User: What surface does this minibinder cover on its target, a HigA family addiction module antidote protein from Rhodobacterales?

Target: MVLQNPVHPGEILKAEFLAELGLSAGNLAKAARVPLARIEGILRQEMDLTADMAIRLSKYLGTSPEFWLNLQRNYDHGIATS

Starting binder: SEIAERLIEAKRQLERELRQPLRVQASSRQRRREARIIARVFRRRVRRYVSDEVFRPFDRAVDRILDEFLRLVR

Backbone model:
């Protein structure tokens, strides 16, 4: 029985930031100075959101780095206990 | 019930994450924006797990928790 529905940081990046701000993955990659492939991997939920990425996203998107790290940690915990 | 216990835990976790020191120099505006996003994340975690009838009271509780926090961060 699934008691928790894991939410990947990529889902939040897409829904709460890209969609809300009208940004493409390309716009974000350019503005945050990160490779597009890394952004796309996170959005497809194929890659972990690393500490380096948390720092870069926090600076551009106006969050704390801990916001992204907590999302990743909670996702990892949800997967491990499912 | 097991579902009720999980919802209580989710509310407690929301309160804990809202009070977590997110950064030393975060402005009230930044804290409020993050708080709203955190609340939406908790709704997403629970929404996919329960029916609309179970979700609605949880959703109202999240609104109350968020509103209380936003008043403290003014």

Expert: It covers the target's N-terminal loop and neighboring helices, where hydrophobic I12, F17, F67 and L71 lie among polar residues such as E11, E16, N70 and N74. The binder's second helix supplies most of the contacts. Every structure here, and every gain, loss or lack of change, is a computational estimate rather than a measurement.

User: Each round edits the template, the best binder so far. What does R44→L do in the second helix?

Expert: It is predicted to be neutral, so the template stays. Arginine forms salt bridges with target E11 and E16. Leucine gives these up, while its backbone hydrogen-bonds to target N5. The bridges appear dispensable here.

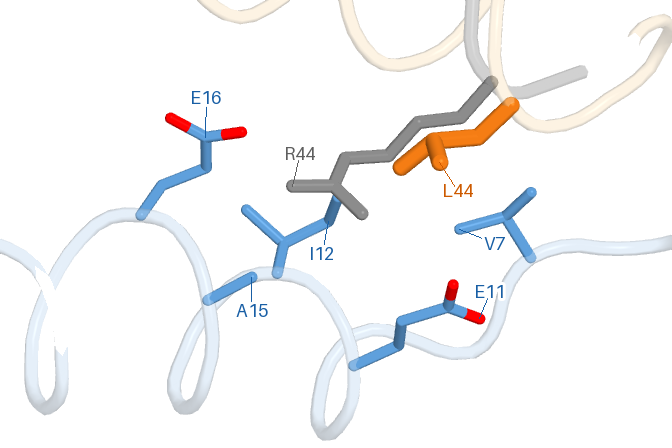
R44→L near target E11 and E16, with the old side chain gray, the new one orange and target residues blue. These views use one predicted model apiece and draw its polar contacts as dashes; the text goes by what most predictions agree on, which may be fewer bonds.

User: And I37→L, in the same helix?

Expert: The modelled interface improves, and the edit enters the template. Isoleucine touches target E16, F17 and F67, while leucine rests against just the phenylalanines. Elsewhere, binder R23 gains contact with target E66 and R33 with G62, while R6 leaves L3. Leucine's different branching may suit this aromatic patch better.

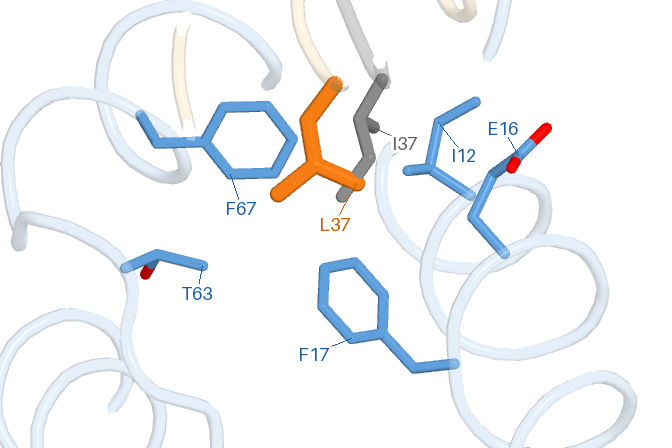
I37→L beside target E16, F17 and F67.

User: What about K11→L in the first helix?

Expert: Computed binding goes up sharply, and this becomes the template. Neither residue has a lasting target contact, and binder R23 even loses its packing against target E66, so contacts don't explain the gain. Leucine might stabilize the binder's own fold.

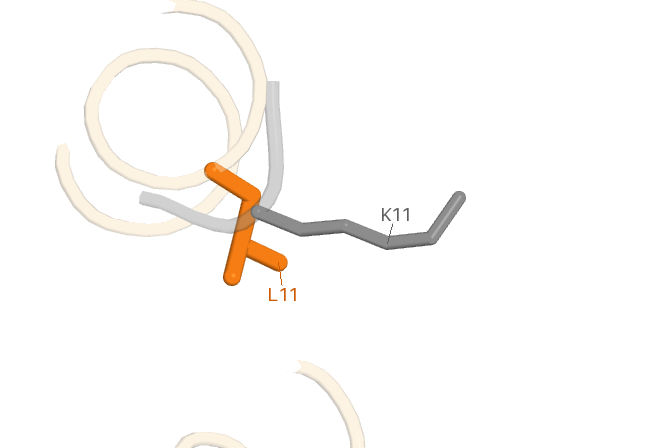
K11→L, with no target residue close enough to draw.

User: How does Q25→L fare, in the loop after that helix?

Expert: Computed binding holds level, and glutamine stays. It has no persistent contact, whereas leucine reaches target S64, as does binder V24. However, binder L22 loses S64 and E66, and R23 loses its backbone hydrogen bond to E66. The gains and losses may cancel.

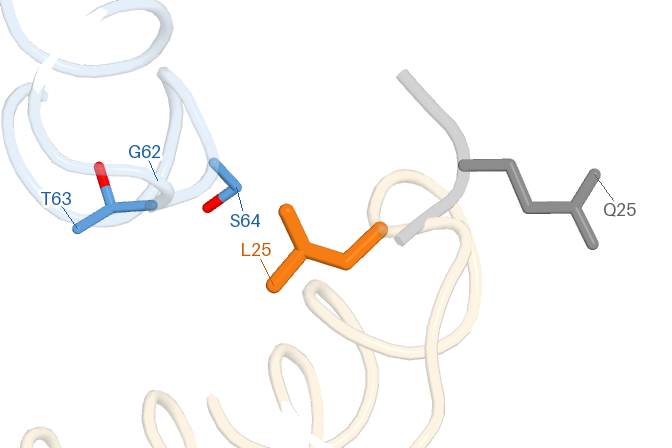
Q25→L near target G62, T63 and S64, with the old binder laid onto the new pose.

User: What happens with V41→I in the second helix?

Expert: It is predicted to be strongly deleterious and is dropped. Valine nestles among target I12, F67 and L71, but with isoleucine the binder cannot be placed reliably. The likely reason is a snug site with no room for another carbon.

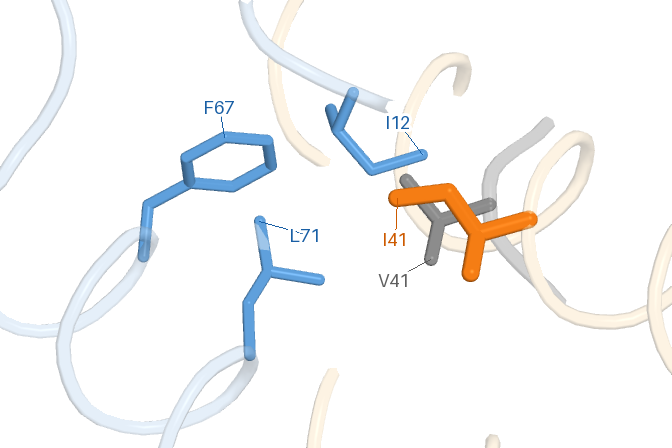
V41→I beside target I12, F67 and L71.

User: And R48→I, further along?

Expert: The modelled interface deteriorates, so arginine remains. Its salt bridge to target E11 disappears, isoleucine finds no stable partner, and binder Q20 loses touch with target E66. A long, positive side chain seems useful for reaching this acidic spot.

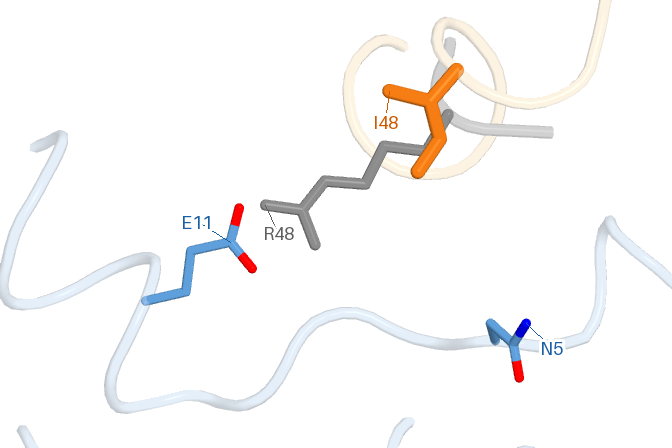
R48→I near target N5 and E11.

User: What does I38→V do in that helix?

Expert: The predicted effect is neutral, and the template is unchanged. Both residues lean against target F67, so isoleucine's extra carbon apparently adds little.

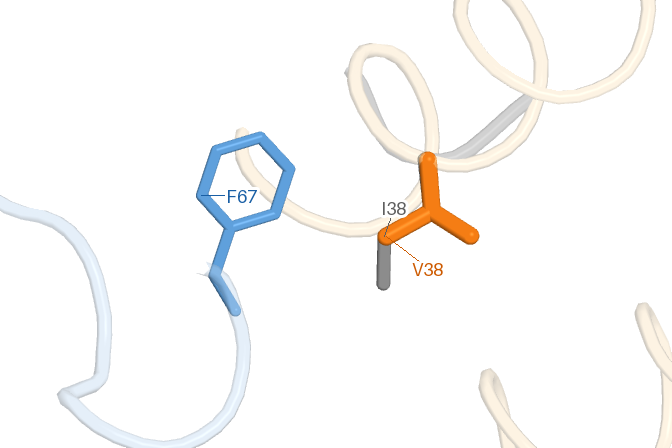
I38→V next to target F67.

User: How about R45→Q, also in the second helix?

Expert: This binder is predicted to bind much more tightly and becomes the template. Arginine lies against target V7 and N74. Glutamine fits against M1, P6 and V7 and hydrogen-bonds to the backbone of Q4 and V7, while binder R48 gains a hydrogen bond to the backbone of target N5. An amide can both donate and accept hydrogen bonds, which probably suits this loop's exposed backbone.

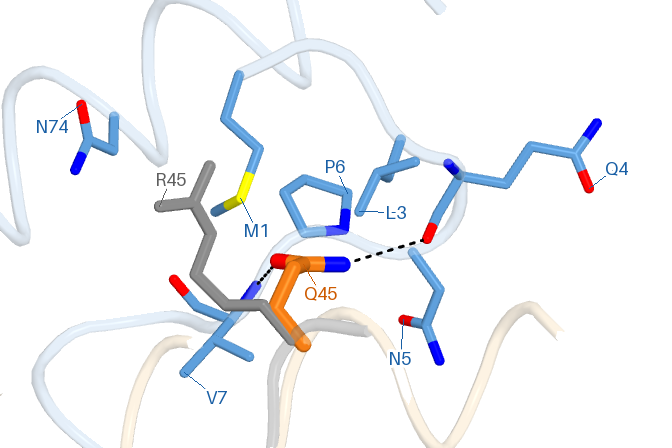
R45→Q among target M1, Q4, P6, V7 and N74.

User: What does reversing a charge with R6→E do in the first helix?

Expert: Computed binding barely moves, so arginine stays. Either side chain touches target L3, suggesting that charge matters little to this contact.

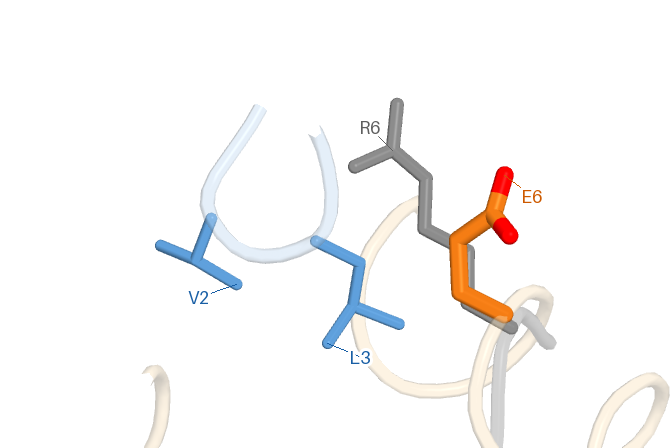
R6→E near target V2 and L3.

User: And Q20→E in the binder's loop?

Expert: Computed binding goes down, and the edit is discarded. Glutamate keeps glutamine's hydrogen bond to target N70 but loses its contact with E66. Binder L22 also lets go of target S64 and E66, and R23 of E66. Repulsion between the new negative charge and E66 is a plausible cause.

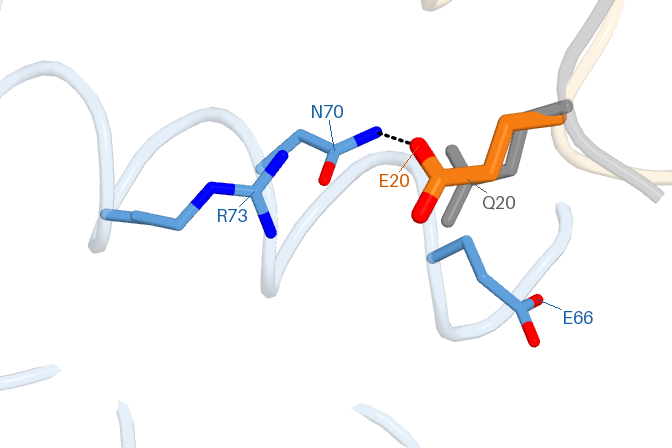
Q20→E near target E66, N70 and R73.

User: What about D52→P in the third helix?

Expert: The modelled interface is about as good as before, and aspartate is retained. Neither residue engages the target consistently. Proline often disrupts helices but seems tolerated here.

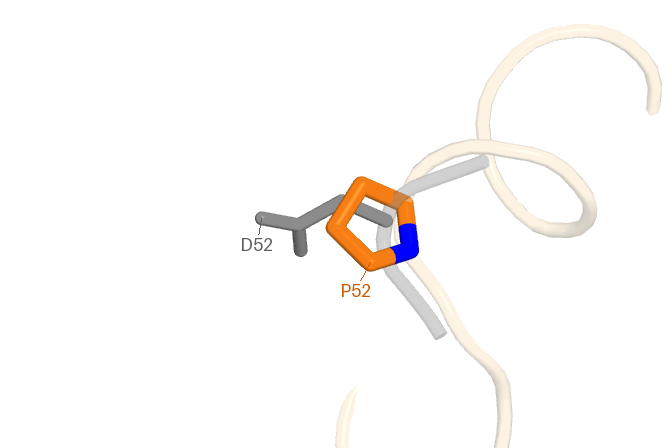
D52→P, with no target residue within drawing range.

User: And P57→G in that same helix?

Expert: It is predicted to be neutral and is not adopted. Neither proline nor the more flexible glycine holds a target contact. Binder R6 slips away from target L3 at no evident cost.

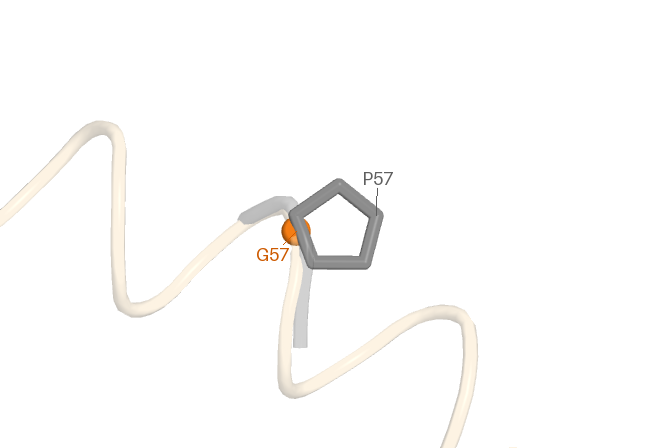
P57→G, with no target residue near enough to show.

User: Back in the second helix, what does Y49→S do?

Expert: Computed binding stays much the same, so tyrosine remains. Its ring lies against target L3 and Q4, whereas serine touches L3 and hydrogen-bonds to the Q4 backbone. Binder L22 and R23 lose their contacts in the target's S64 and E66 region. A large ring appears optional at position 49.

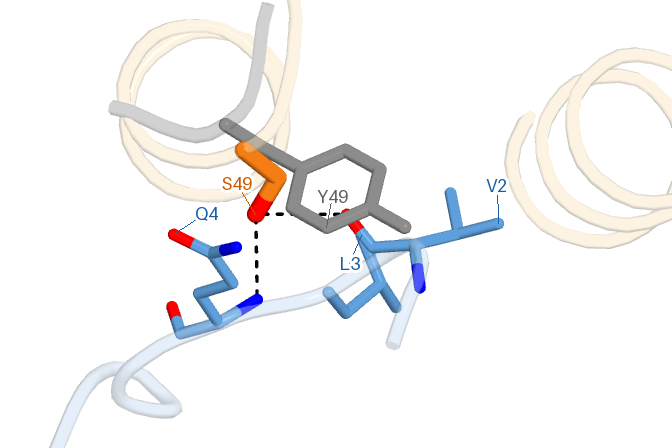
Y49→S beside target L3 and Q4.

User: How does V41→H turn out?

Expert: The binder is predicted to bind far more weakly, and valine stays. Histidine keeps contact with target I12 but loses F67 and L71, hydrogen-bonding instead to E11 and E16. The binder shifts, with its R44 forming a salt bridge to target E20, while its R6, E17 and Q20 each shed contacts. As with isoleucine, the side chain is probably too large, and histidine's polarity may add to the mismatch.

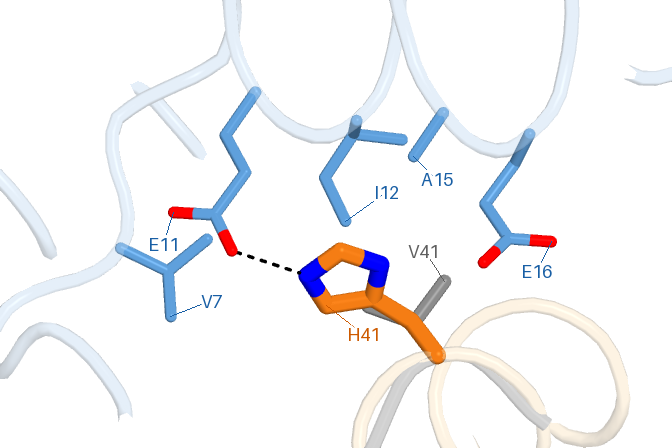
V41→H near target E11, I12 and E16, with the old binder laid onto the new pose.

User: And Y49→H?

Expert: There is no appreciable change in computed binding, and the template stands. Histidine preserves the contacts with target L3 and Q4, reaches N5 and hydrogen-bonds to the Q4 backbone. Together with serine, it suggests a permissive position where extra contacts need not help.

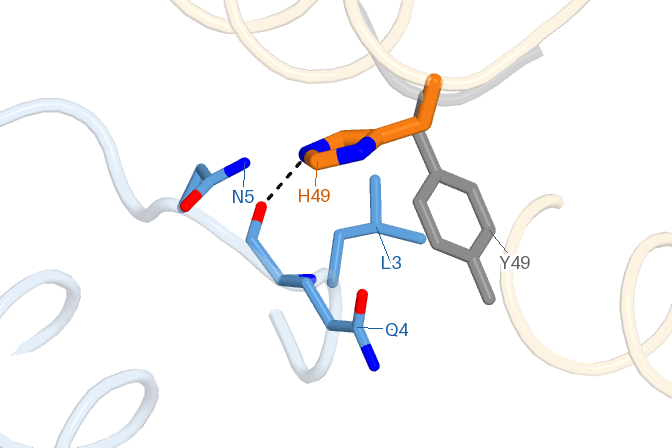
Y49→H alongside target L3, Q4 and N5.

User: What about Q13→M in the first helix?

Expert: The edit is predicted to be deleterious and is left out. Glutamine only grazes target N74. Methionine settles against target M1, while binder L22 loses contact with target E66. These small changes don't clearly explain the decline.

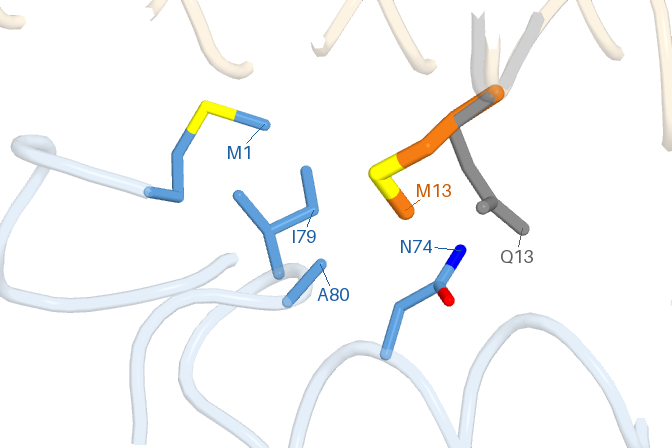
Q13→M near target M1 and N74.

User: Which design comes out best overall?

Expert: The one carrying I37→L, K11→L and R45→Q. It is predicted to bind far more tightly than the starting binder, and its interface is modelled with confidence.

Final binder: SEIAERLIEALRQLERELRQPLRVQASSRQRRREARLIARVFRRQVRRYVSDEVFRPFDRAVDRILDEFLRLVR

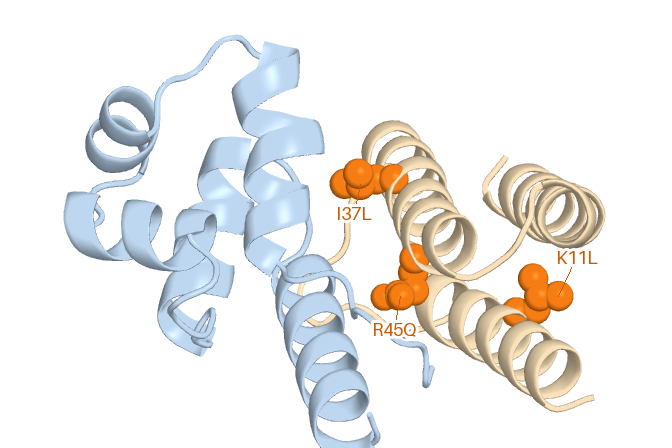
The whole final complex, with the target pale blue, the binder pale orange and side chains that differ from the start as orange spheres.

User: So what does this target want from a binder?

Expert: The predictions favor a closely fitted hydrophobic center: a small valine at binder position 41 against target I12, F67 and L71, leucine at 37 against F17 and F67, and isoleucine or valine at 38. Around it, they favor glutamine at 45 to pair with the backbone of the target's N-terminal loop, arginine at 48 to reach E11, and uncharged glutamine at 20 beside E66 and N70. Leucine at binder position 11 also helps, apparently indirectly.

Binder positions 6, 25, 44, 49, 52 and 57 tolerate the substitutions tried. The predictions argue against a negative charge at 20, isoleucine at 48, methionine at 13 and, above all, a larger side chain at 41.